Student: This site has an aspartate set among aromatic and aliphatic side chains. It belongs to a Giardia peptidylprolyl isomerase, with this sequence: MSLALYKHILRHGDRRTYPQKGSSVLVHYTAAFKNGKVFDSTRFTNKPISFKVGINQTIRAWDIAIPTMSEGEHAILQVPAEFGYGPRGLFEIVPPNTDLIYDIHLVKVLH

The starting nanobody is: EVQLVESGGGLVQPGGSLRLSCAASGFTDSIRVMGWFRQAPGQEREFVALIRFIADSTDYSDSAKGRFTISRDNAKNTVYLQMNSLKPEDTGVYFCAASNFLAKRLDESAFAYWGQGTQVTVSS

This is the structural model for those sequences.
Amino acid sequence: MSLALYKHILRHGDRRTYPQKGSSVLVHYTAAFKNGKVFDSTRFTNKPISFKVGINQTIRAWDIAIPTMSEGEHAILQVPAEFGYGPRGLFEIVPPNTDLIYDIHLVKVLH
Amino acid sequence: EVQLVESGGGLVQPGGSLRLSCAASGFTDSIRVMGWFRQAPGQEREFVALIRFIADSTDYSDSAKGRFTISRDNAKNTVYLQMNSLKPEDTGVYFCAASNFLAKRLDESAFAYWGQGTQVTVSS
Repeated sequence: MSLALYKHILRHGDRRTYPQKGSSVLVHYTAAFKNGKVFDSTRFTNKPISFKVGINQTIRAWDIAIPTMSEGEHAILQVPAEFGYGPRGLFEIVPPNTDLIYDIHLVKVLH
Repeated sequence: EVQLVESGGGLVQPGGSLRLSCAASGFTDSIRVMGWFRQAPGQEREFVALIRFIADSTDYSDSAKGRFTISRDNAKNTVYLQMNSLKPEDTGVYFCAASNFLAKRLDESAFAYWGQGTQVTVSS
């Protein structure tokens, strides 16, 4: 049984400023397996990442979920493998067919 | 805000070797992946190799496997592509690319930052 892609809002953003396809954003995140083991985080260096939304610079889950977040929003994202790294995984980082959990903070929408 | 500078290209005979370097500067703390693409005249840019800065996880194109090795120097924000057993088909401009995300895709859409390229010519 696969889980659906699901977002649970921990703290609302401004509910006005949403990234459009191609917008640059600043994001803090922590990426973990379902058992809580962290495999990646912006919190190790305390520096957010920048990327363009909706143009395949990230995994499919982020291309779907980030446009639904407003500036300042903090959310937990449950990511079934098919919306993450799929049957291939990431060599030595994410096993095949592995569901993921993301803690995501949309810090800023850049235009 | 990330700048990539390639070096090490040149002219080499078939069967020869070259080592390409790519130095990253600017906002490098956020880089998760660096890699190499190449473009032959009249062709689309194609993936060659990448290395992820977590666990030094690598991926290679089918044409690169067994002949090319990507590596990095942890102290220098520099990535290397060791190219051995070079063939005329390897001729092209080699571009360094980087991403701030652990990208799933092995195509150019996953990469936000690009160098200007270095020419590799394999010819008798």

How does it meet that aspartate?

Tutor: Numbering sequentially along each chain, that is target Asp40. Binder Arg32 in CDR1 forms a salt bridge with it, while Ile54 in CDR2 and Leu102 in CDR3 rest against it. All structures and binding outcomes here come from computation rather than experiment.

Student: What is the expected outcome of D29Q+A110H?

Tutor: Probably diminished binding. In CDR1, Gln29 gives up a salt bridge to target Lys47. In CDR3, His110 gains a hydrogen bond to target Asn56's backbone. Binder Asp59 also loses its bridge to target Arg88. Neither swap can be blamed alone.

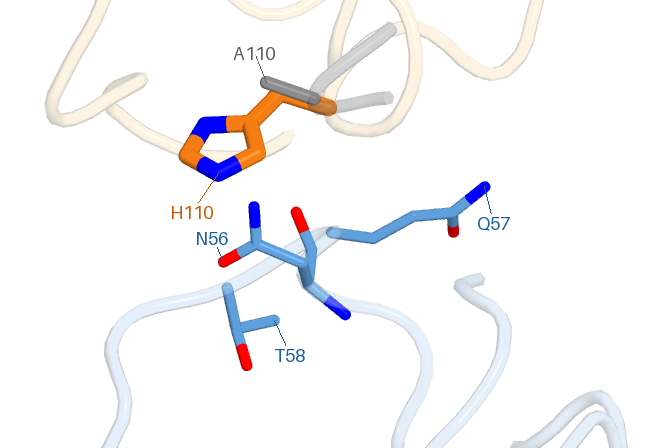
A110H beside target Asn56, Gln57 and Thr58, with the old side chain gray, the new one orange and target residues blue. In every panel, a dashed line is a polar contact in that particular model; only those that persist from model to model count as bonds in the text.

Student: How does R105L affect the favourability of binding?

Tutor: It is predicted to go down. This CDR3 residue leaves target Asn56 for target Arg88, suggesting that Asn56 is the more useful partner.

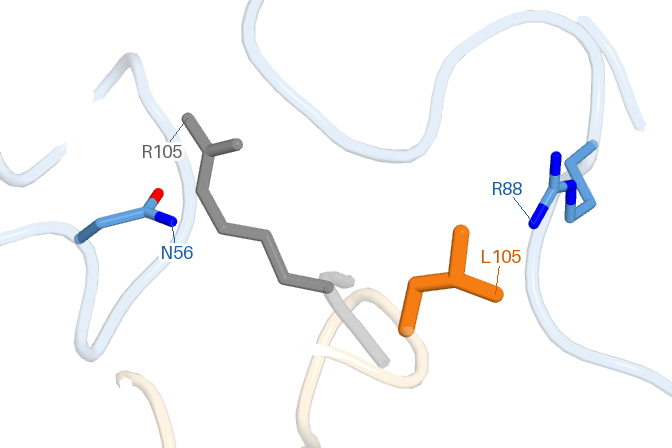
R105L with target Asn56 and Arg88.

Student: Any binding penalty from D59G+S99D?

Tutor: Yes, a large predicted one. Binder Asp59 pairs with target Arg88, and binder Ser99 grazes target Gln57. The variant cannot be placed reliably, so the cause stays unclear.

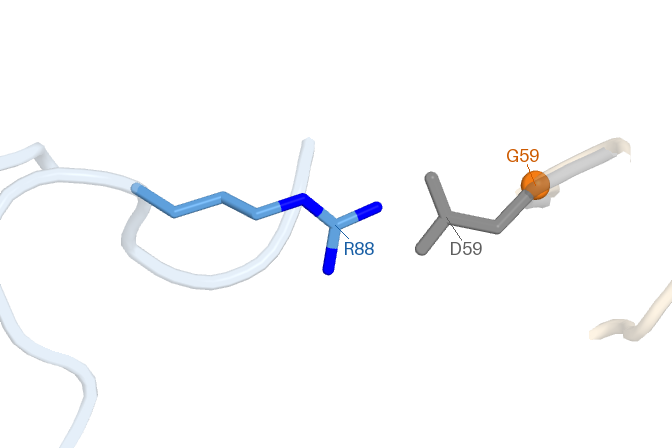
D59G overlaid on the earlier design's pose, with target Arg88.

Student: Does S30K reduce the binder's hold?

Tutor: Yes, the modelled hold is much weaker. Ser30 in CDR1 hydrogen-bonds to target Pro48's backbone. Lysine may be too long for that close approach, though there is no dependable pose to check.

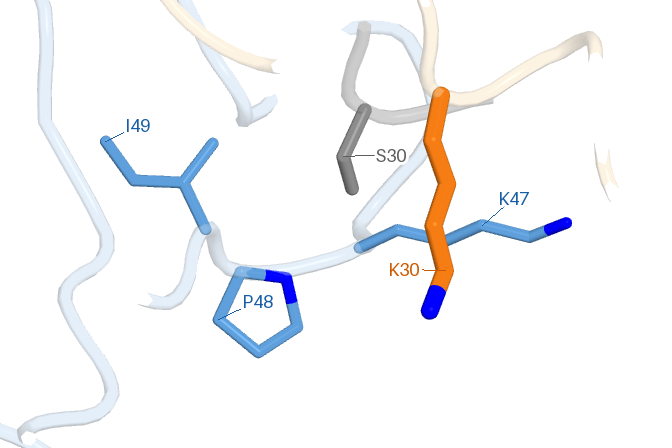
S30K with target Lys47, Pro48 and Ile49.

Student: Does A55H+A110L make the binder stickier?

Tutor: No, far less sticky in the prediction. Binder Ala55 brushes target Glu92 and Ile93, and binder Ala110 brushes target Asn56 and Gln57. Either larger side chain might crowd those loops, but the variant's placement is uncertain.

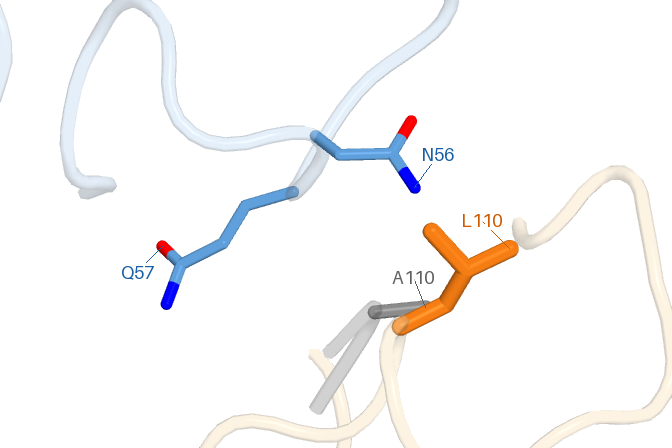
A110L with target Asn56 and Gln57.

Student: Would it bind better or worse after L102H?

Tutor: Far worse, as computed. Binder Leu102 nestles against target Phe39, Asp40 and Leu90, with a backbone hydrogen bond to Tyr85. Histidine yields no trustworthy pose, perhaps because a polar ring suits this largely greasy pocket poorly.

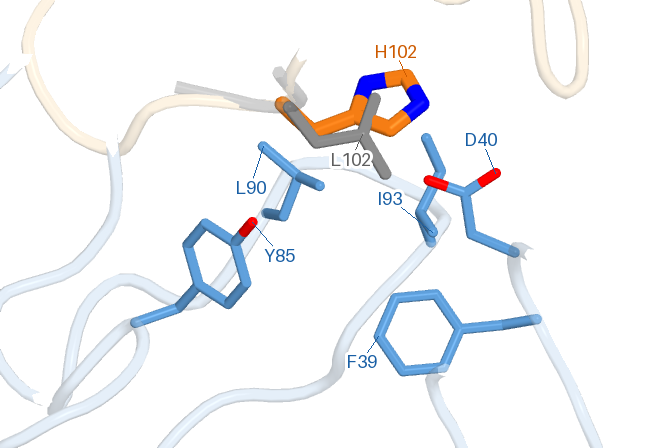
L102H with target Phe39, Asp40, Tyr85, Leu90 and Ile93.

Student: What should we expect from R32L?

Tutor: Probably greatly diminished binding, with no settled pose. Binder Arg32 pairs with target Asp40 and hydrogen-bonds to target Ser41's backbone. Leucine's side chain can do neither, which likely explains the loss.

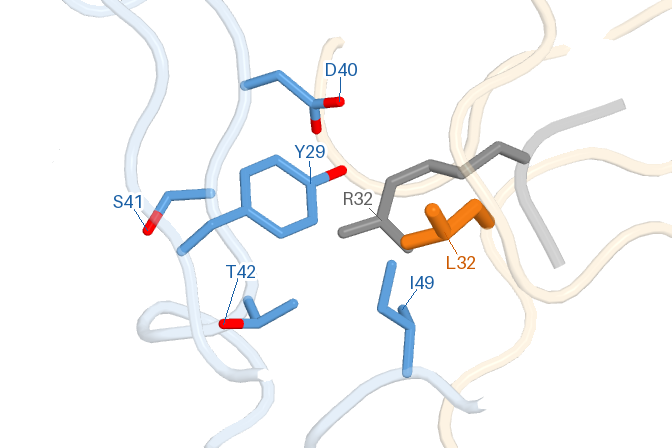
R32L with target Tyr29, Asp40, Ser41, Thr42 and Ile49.

Student: What does R105Y do to the favourability of binding?

Tutor: It goes up in the prediction, so this variant replaces the start as the running best. Tyrosine keeps the contact with target Asn56. New hydrogen bonds join binder Arg32 to target Tyr29 and binder Lys104 to target Gly84's backbone, so the ring may help seat the loops.

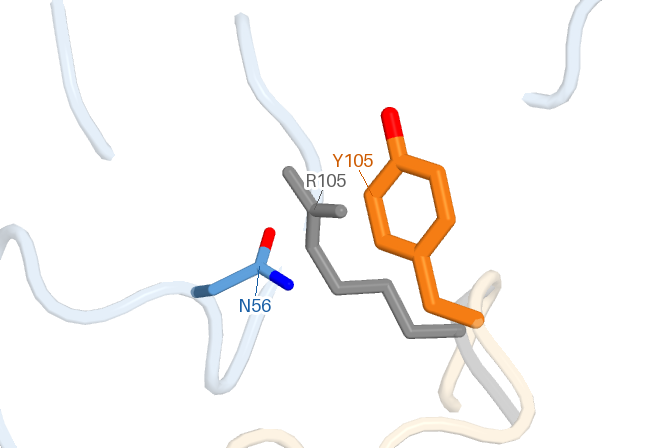
R105Y with target Asn56.

Student: Any penalty from adding A103T?

Tutor: None; it's a predicted bonus, and the swap stays. In CDR3, Ala103 skims target Tyr85 and Leu90, and threonine also reaches lightly toward Asn56, Gln57 and Thr58. Binder Phe101 gains contact with target Tyr29, and binder Lys104 trades its Gly84 bond for a backbone bond with target Thr58. The benefit may be indirect.

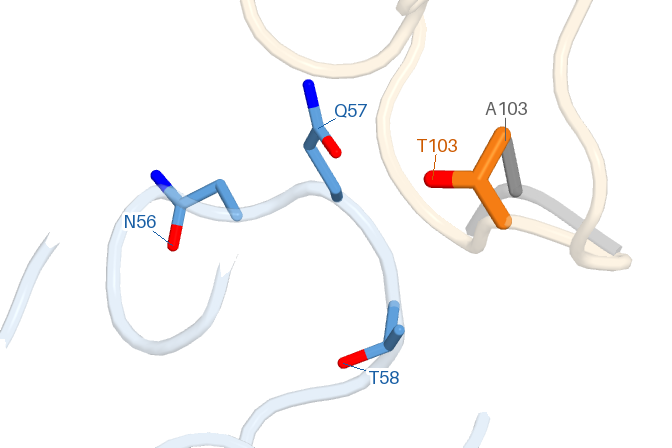
A103T with target Asn56, Gln57 and Thr58.

Student: Does N100Q loosen the hold?

Tutor: No, the computed hold becomes firmer, and Gln100 is carried forward. Both CDR3 amides lie against target Ile49 and hydrogen-bond to Ser50's backbone. Binder Phe101 shifts from target Tyr29 to Ile49, and binder Lys104 switches back to target Gly84. These exchanges don't clearly explain the gain.

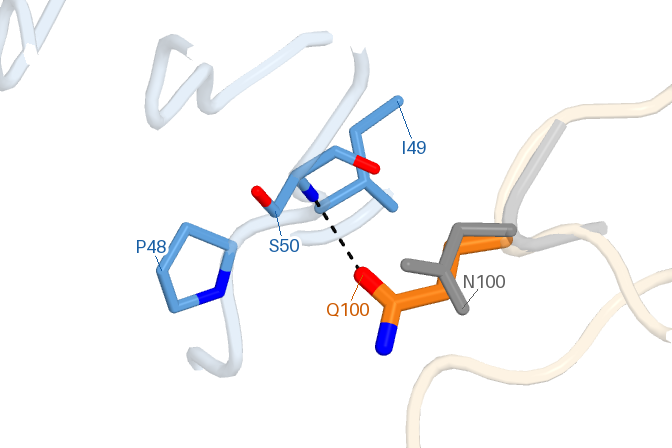
N100Q with target Pro48, Ile49 and Ser50.

Student: Does A110H alone make the running best stickier?

Tutor: No, it is predicted to be far less sticky. Where alanine just brushes target Asn56, histidine presses against it and bonds to its backbone. But binder Tyr105, Phe101 and Leu102 lose their packing against target Asn56, Ile49 and Asp40, respectively. The added bulk seems to unseat CDR3.

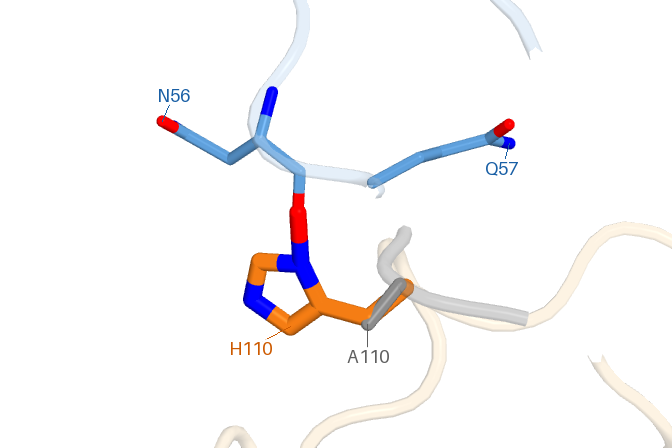
A110H with target Asn56 and Gln57.

Student: Better or worse after D59Q?

Tutor: Neither; predicted binding is similar, and Asp59 stays. Glutamine in this CDR2 position loses the bridge to target Arg88 and finds no lasting partner. That bridge therefore looks dispensable, and its loss alone is unlikely to explain D59G+S99D.

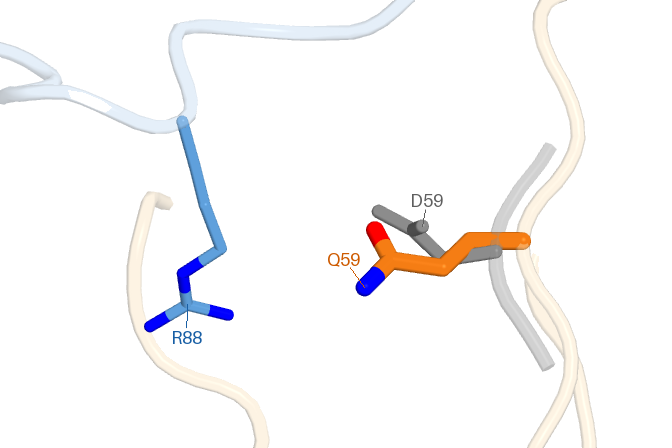
D59Q with target Arg88.

Student: What is the expected result of R52W?

Tutor: Probably unchanged binding, so Arg52 remains in CDR2. Tryptophan keeps target Leu90 and exchanges Ile93 for Phe91. Binder Ala55 picks up target Ile93, while binder Ser57 loses its hydrogen bond to target Phe91. Gains and losses appear to cancel.

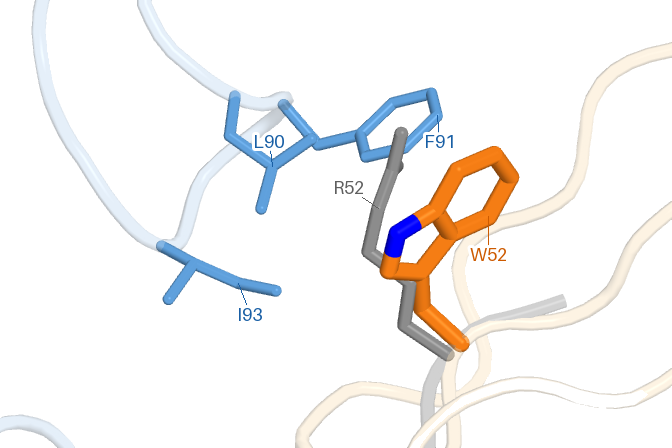
R52W with target Leu90, Phe91 and Ile93.

Student: How is binding favourability affected by Y105R?

Tutor: It drops in the model, so tyrosine is retained. Arginine still lies against target Asn56, but binder Phe101 loses packing with target Ile49, and binder Leu102 with target Asp40. Touching Asn56 is apparently only part of tyrosine's contribution.

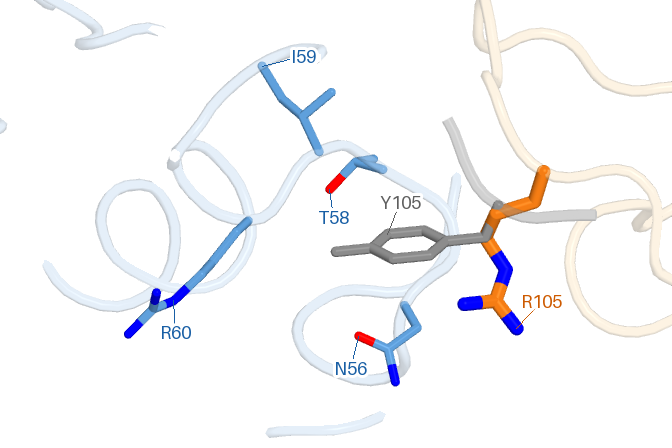
Y105R with target Asn56, Thr58, Ile59 and Arg60.

Student: Any penalty from D29E+F101A?

Tutor: None; it's a computed bonus, and both swaps are kept. Binder Asp29 by now only grazes target Lys47, whereas the longer glutamate rests against it. Binder Ala101 gives up phenylalanine's packing with target Ile49, Thr58, Ile59 and Trp62. Meanwhile, binder Thr103 and Lys104 gain hydrogen bonds to the backbones of target Gln57 and Thr58. Removing the ring may let CDR3 settle closer, but neither swap is tested alone.

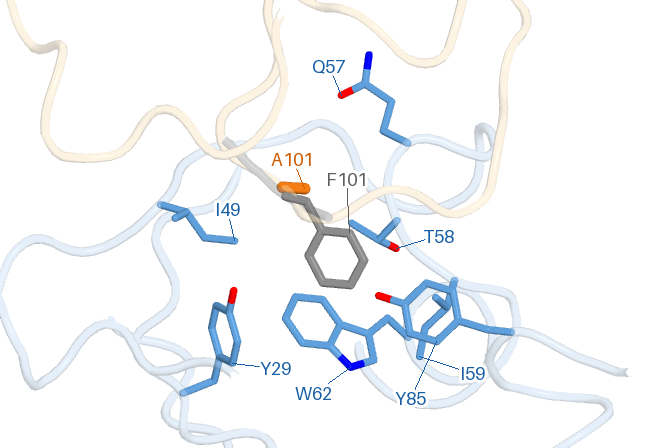
F101A with target Tyr29, Ile49, Gln57, Thr58, Ile59, Trp62 and Tyr85.

Student: Does A55G weaken the hold?

Tutor: No, the predicted hold is about the same, and Ala55 stays. Glycine still skims target Glu92 and loses only a faint touch with Ile93, so this CDR2 methyl group seems to add little.

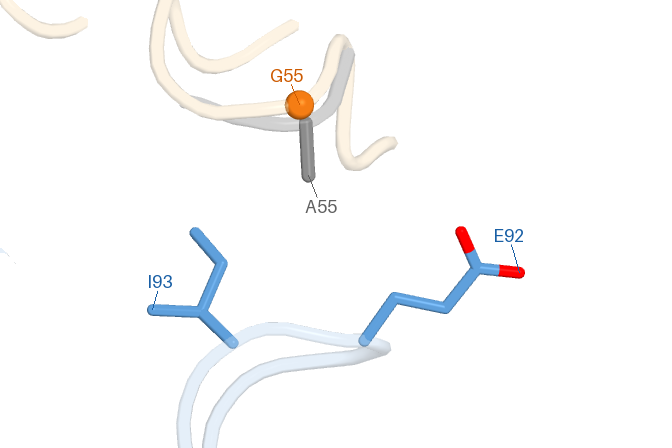
A55G with target Glu92 and Ile93.

Student: Which design comes out best overall?

Tutor: The one carrying D29E+N100Q+F101A+A103T+R105Y, predicted to bind far better than the start, with a confidently modelled interface: EVQLVESGGGLVQPGGSLRLSCAASGFTESIRVMGWFRQAPGQEREFVALIRFIADSTDYSDSAKGRFTISRDNAKNTVYLQMNSLKPEDTGVYFCAASQALTKYLDESAFAYWGQGTQVTVSS

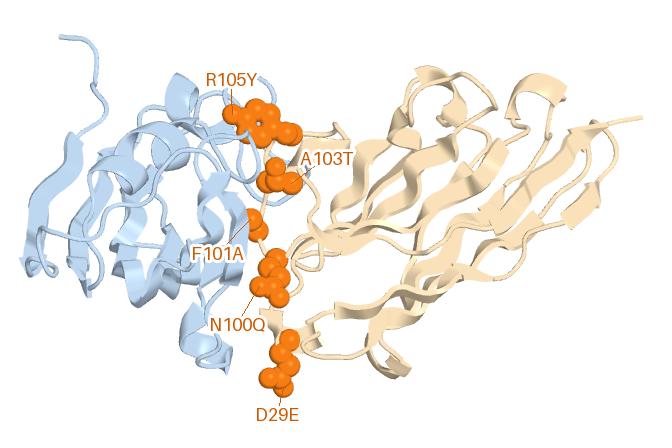
The final complex, with the target pale blue, the binder pale orange and side chains that differ from the start as orange spheres.

Student: So what does this target want from a binder?

Tutor: The predictions favor a core of binder Arg32 paired with target Asp40, hydrophobic Leu102 against target Phe39 and Leu90, and small, polar Ser30 bonding to target Pro48's backbone.

In CDR3, they favor Gln100 against target Ile49 and Ser50, and Thr103, Lys104 and aromatic Tyr105 hydrogen-bonding along the target loop from Asn56 to Thr58. Small Ala101 and acidic Glu29 are supported as a pair. In CDR2, binder position 52 tolerates tryptophan, 55 glycine and 59 glutamine, without gain.

On the binder, they argue against lysine at 30, leucine at 32 or 105, histidine at 102 and bulk at 110, where even a new hydrogen bond comes with much weaker predicted binding.